Shaping a minibinder for RNA 2',3'-cyclic phosphodiesterase

The surface this binder covers is a stretch of strands and flanking loops, where arginines and glutamates lie among aromatic side chains. It belongs to RNA 2',3'-cyclic phosphodiesterase from Bacillota. Every structure and binding outcome here is predicted, not measured.

Target sequence: MRLFIAINFDEKTKAGIGKAIEGLKPYASKGRFTHMDNLHLTLVFIGETVKLSQVKEAMDELRAPSFTLVIQGFGRFCRPGGDICWLGVAENEILANIYAQLSESLSQKGFVLERRPYKPHLTLGRELVLKEEINPREFQKTIEPMRLEVAKISLMQSERIAGRLKYTEIYSRELTGDEEAEN

Starting binder, 93 residues: VAWLTEKQIDRPINKFFSKVKVSEKDFDAFAKAIRKVGKNFKSKRMLALLISQAYLEFKAGTGETPKSLVEDNFDFMTDAYGAAIGAGADDDQ

Each round makes one mutation in the parent, the best binder so far. Only an improvement is carried forward.

Problem: What does tyrosine in place of Phe74, in the binder's helix 4, do?

Solution: It gives a better predicted binder, which becomes the parent. Phenylalanine only grazes target Arg79, whereas tyrosine hydrogen-bonds to it, and binder Thr78 gains a hydrogen bond to target Arg126. The added hydroxyl probably helps by giving the arginine a polar partner while preserving the ring.

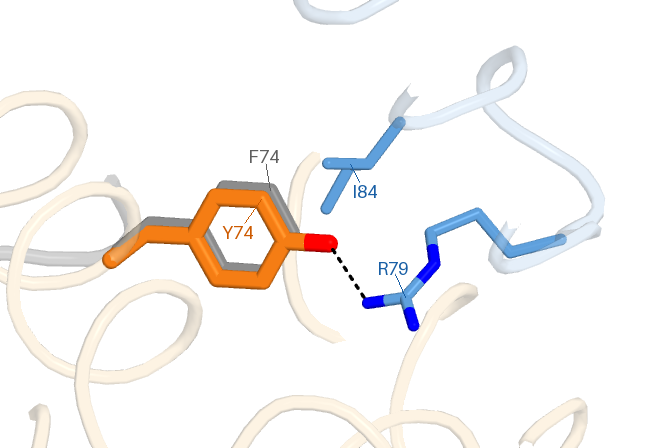
Tyrosine (orange) replaces binder Phe74 (gray), with target Arg79 and Ile84 in blue. The close-ups each come from a single predicted structure, whose polar contacts are dashed; the text goes by what most predictions agree on, which may be fewer bonds.

Problem: How does serine in place of Asp79, in helix 4, fare?

Solution: This variant is a poorer predicted binder. Aspartate forms a salt bridge with target Arg126 and a hydrogen bond to target Thr123, while serine only hydrogen-bonds to the arginine. The site seems to need the carboxylate's charge and reach.

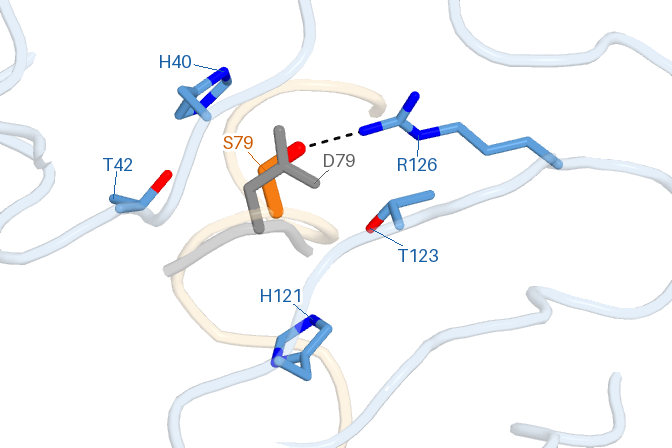
Serine replaces binder Asp79, with target His40, Thr123 and Arg126.

Problem: What follows from arginine in place of Met46, in helix 3?

Solution: A poorer predicted binder results. Methionine rests against target Glu114. Arginine makes a salt bridge there but also presses on the positively charged target Arg116, and that repulsion may outweigh the gain. Binder Ala84 loses contact with Arg116, and binder Asp72 loses a salt bridge to target Arg2.

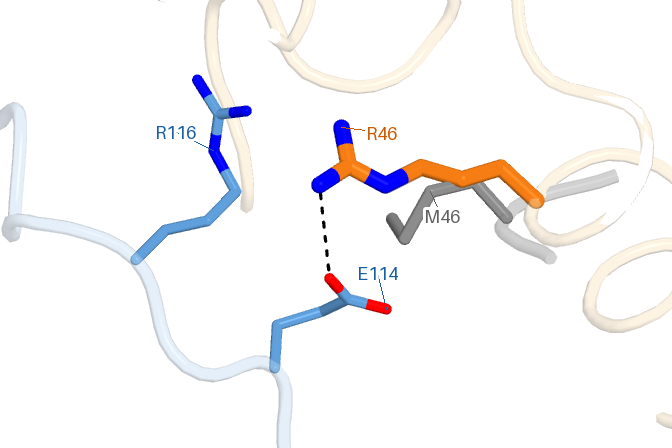
Arginine replaces binder Met46, with target Glu114 and Arg116.

Problem: What happens with leucine in place of Tyr81, in helix 4?

Solution: The design is a poorer predicted binder. Tyrosine lies against target Phe45 and Glu114, but leucine keeps only the glutamate contact. Binder Gln53 also parts from Phe45, suggesting that covering this target ring matters.

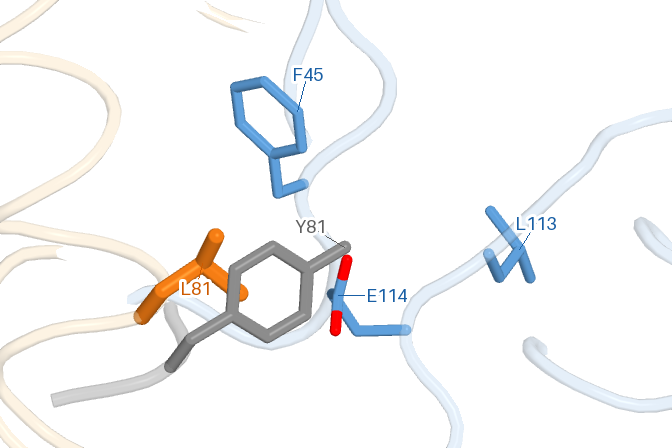
Leucine replaces binder Tyr81, with target Phe45, Leu113 and Glu114.

Problem: How does tryptophan in place of Asn40, in helix 2, compare with the parent?

Solution: It is a poorer predicted binder. Asparagine touches target Arg79 and hydrogen-bonds to the backbone of target Gly81. Tryptophan spreads over target Arg79, Gly81 and Gly82 without that bond, and binder Phe76 loses touch with target Ser158 and Tyr167. Bulk apparently cannot replace a well-placed polar group on this loop.

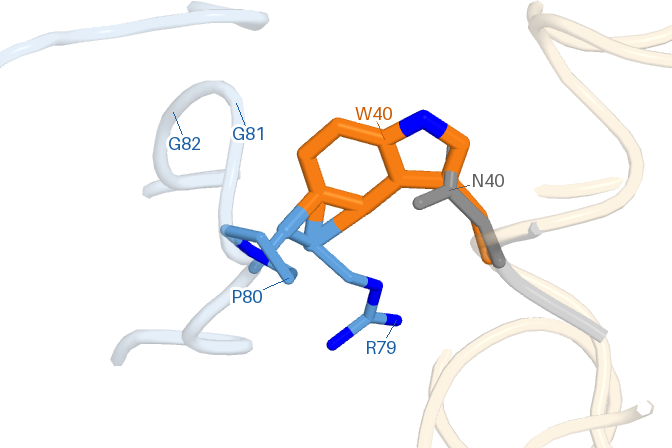
Tryptophan replaces binder Asn40, with target Arg79, Pro80, Gly81 and Gly82.

Problem: What does tryptophan in place of Tyr81, in helix 4, do?

Solution: Predicted binding is about the same, so tyrosine stays. Both side chains contact target Phe45 and Glu114. A large aromatic ring seems able to span the pair where leucine cannot.

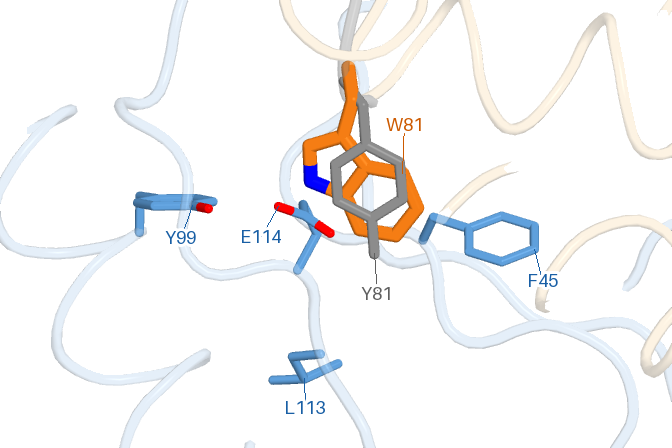
Tryptophan replaces binder Tyr81, with target Phe45, Tyr99 and Glu114.

Problem: And histidine in place of the same Tyr81?

Solution: Histidine makes a poorer predicted binder. Like leucine, it keeps target Glu114 but misses target Phe45, so this ring is probably too small. Binder Ala80 gains contact with target Thr42, but binder Gln53 leaves Phe45, binder Met46 leaves Glu114, and binder Glu64 loses its salt bridge to target Arg160.

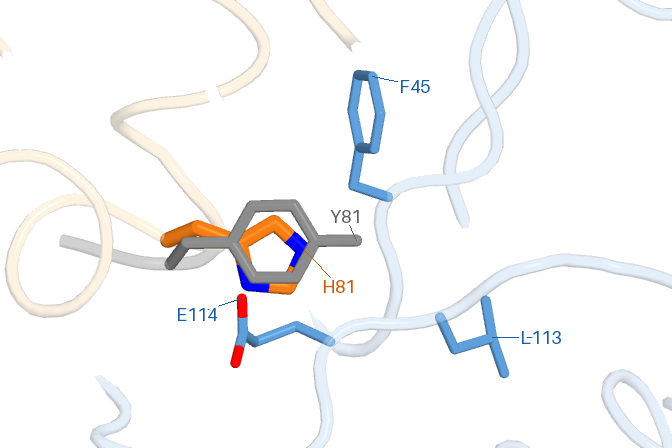
Histidine replaces binder Tyr81, with target Phe45, Leu113 and Glu114.

Problem: What comes of serine in place of Glu57, in helix 3?

Solution: The result is a better predicted binder and the new parent. Glutamate forms a salt bridge with target Arg2 but sits beside the negative charge of target Glu48. Serine hydrogen-bonds to Glu48 instead, and relief from repulsion plausibly outweighs the lost bridge. Binder Asp72 also loses its bridge to Arg2, while binder Phe76 trades target Ser158 and Tyr167 for target Leu3 and Gly47.

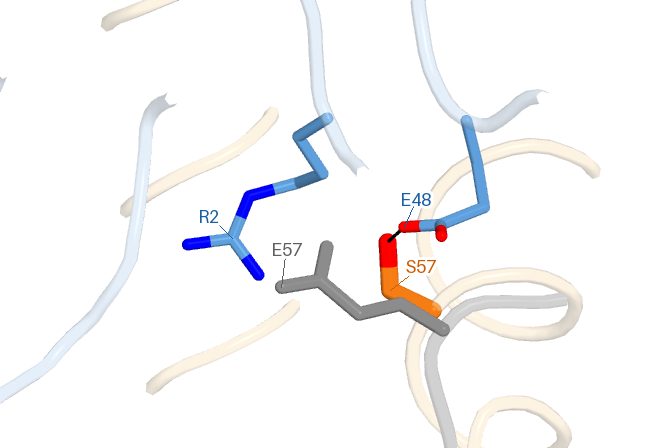
Serine replaces binder Glu57, with target Arg2 and Glu48.

Problem: How does tyrosine in place of Gly82, in the binder's helix 4, fare?

Solution: This round yields a poorer predicted binder. Glycine's backbone hydrogen bond to target Arg79 disappears. Tyrosine settles against target Phe77, but binder Ala83 loses its own contact with that ring, so the added bulk may merely displace existing packing.

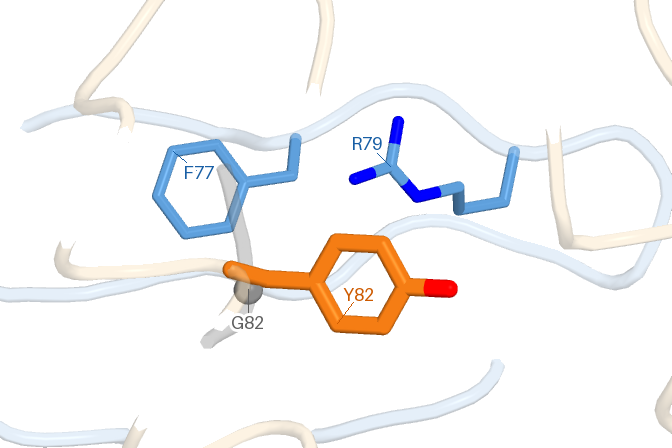
Tyrosine replaces binder Gly82, with target Phe77 and Arg79.

Problem: What happens with tryptophan in place of Glu64, in a binder loop?

Solution: The variant is a comparable predicted binder, and the parent stands. Tryptophan gives up glutamate's salt bridge to target Arg2, keeps contact with target Arg160 and reaches target Ala162 and Gly163. Binder Asp72 now pairs with Arg2, and binder Ala60 and Thr62 engage target Glu48. Gains and losses appear to cancel.

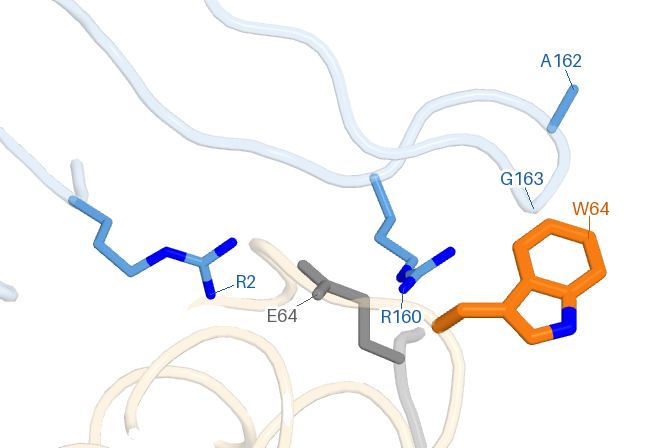
Tryptophan replaces binder Glu64, with target Arg2, Arg160, Ala162 and Gly163.

Problem: What does isoleucine in place of Lys39, in helix 2, do?

Solution: It leaves predicted binding much as it is. Lysine brushes target Pro80 and isoleucine sits more fully against it, but this small nonpolar contact seems to add little.

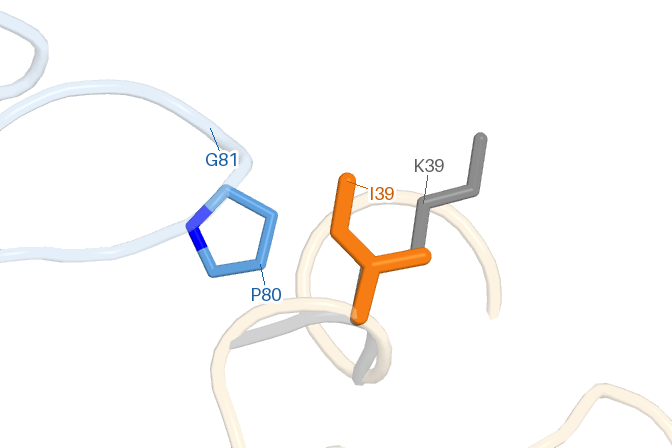
Isoleucine replaces binder Lys39, with target Pro80 and Gly81.

Problem: What follows from isoleucine in place of Asp75, in helix 4?

Solution: The design is neither a better nor a poorer predicted binder. Salt bridges to target Arg32 and Arg126 vanish, while isoleucine leans on target Arg126 and Leu165. Binder Phe76 regains target Ser158, and binder Asp79 hydrogen-bonds to target Tyr167. These contacts may make up for the lost charge pairs.

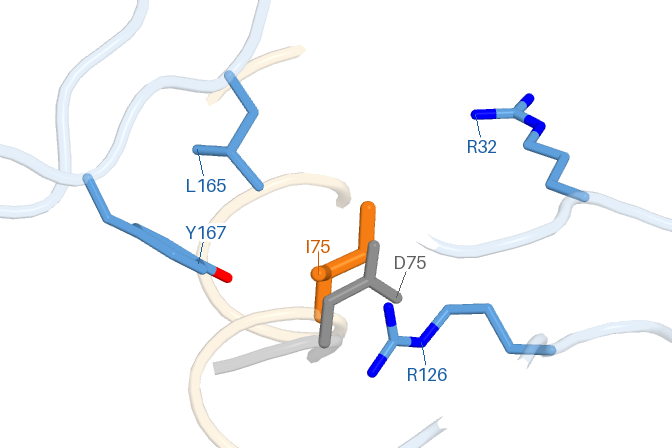
Isoleucine replaces binder Asp75, with target Arg32, Arg126, Leu165 and Tyr167.

Problem: How does isoleucine in place of Asp90, in a binder loop, compare?

Solution: Predicted binding stays about level. Aspartate has no lasting contact with the target, and isoleucine only skims target Arg76, so the position is probably too peripheral to matter.

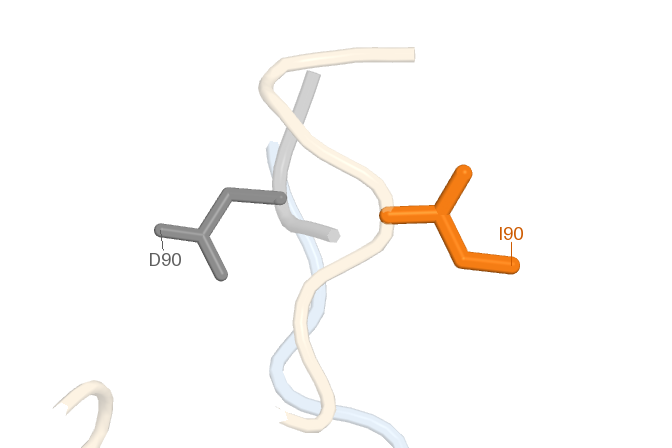
Isoleucine replaces binder Asp90, with the old binder overlaid on the new pose.

Problem: What comes of leucine in place of Phe76, in helix 4?

Solution: Leucine gives a better predicted binder and is carried forward. Both side chains contact target Arg2, Phe4 and Phe45, but leucine meets target Ser158 and Tyr167 where phenylalanine meets target Leu3 and Gly47. The smaller, branched side chain may fit this patch of strands more comfortably.

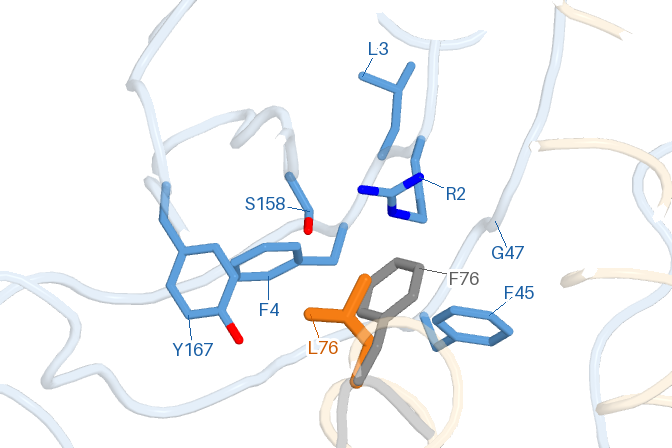
Leucine replaces binder Phe76, with target Arg2, Phe4, Phe45, Ser158 and Tyr167.

Problem: How does threonine in place of Leu69, in helix 4, fare?

Solution: It makes a similar predicted binder, so leucine remains. Leucine scarcely reaches target Arg2, and threonine holds no consistent contact, so little seems to be at stake. Binder Asp72 gains a salt bridge to Arg2, and binder Arg45 is no longer close to target Arg116, without evident benefit.

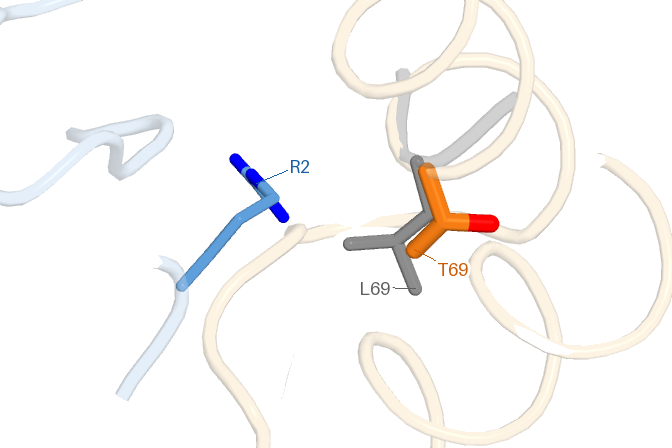
Threonine replaces binder Leu69, with target Arg2.

The best design combines Tyr74, Ser57 and Leu76. It is a far better predicted binder than the start, and its interface is modelled with confidence.

Final binder: VAWLTEKQIDRPINKFFSKVKVSEKDFDAFAKAIRKVGKNFKSKRMLALLISQAYLSFKAGTGETPKSLVEDNYDLMTDAYGAAIGAGADDDQ

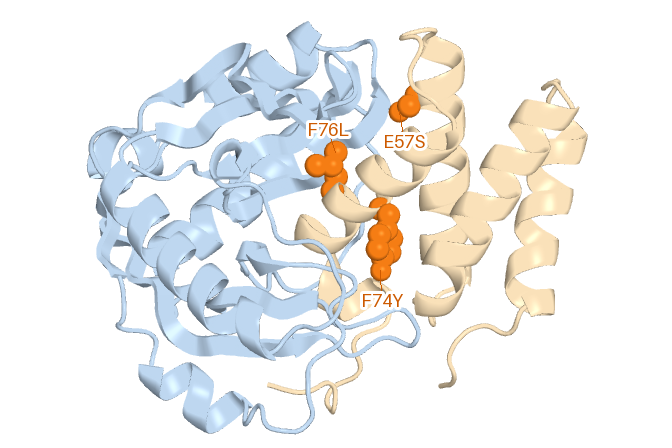
The final complex shows the target in pale blue, the binder in pale orange and the changed side chains as orange spheres.

The predictions favor an interface carried by binder helix 4, supported by helices 2 and 3. On helix 4, they favor leucine at 76 against target Phe4 and Phe45, a large aromatic ring at 81 spanning target Phe45 and Glu114, aspartate at 79 for target Thr123 and Arg126, and tyrosine at 74 for target Arg79. Elsewhere they prefer neutral hydrogen-bonding groups: serine at binder position 57 beside target Glu48, and asparagine at 40 beside the backbone of target Gly81.

They disfavor charges that meet a like charge, even when a salt bridge comes with them, as with binder Arg46 or Glu57. They also disfavor bulky rings at binder positions 40 and 82, and side chains at 81 that fall short of target Phe45. Binder positions 39, 64, 69, 75 and 90 tolerate the mutations tried, with no predicted gain.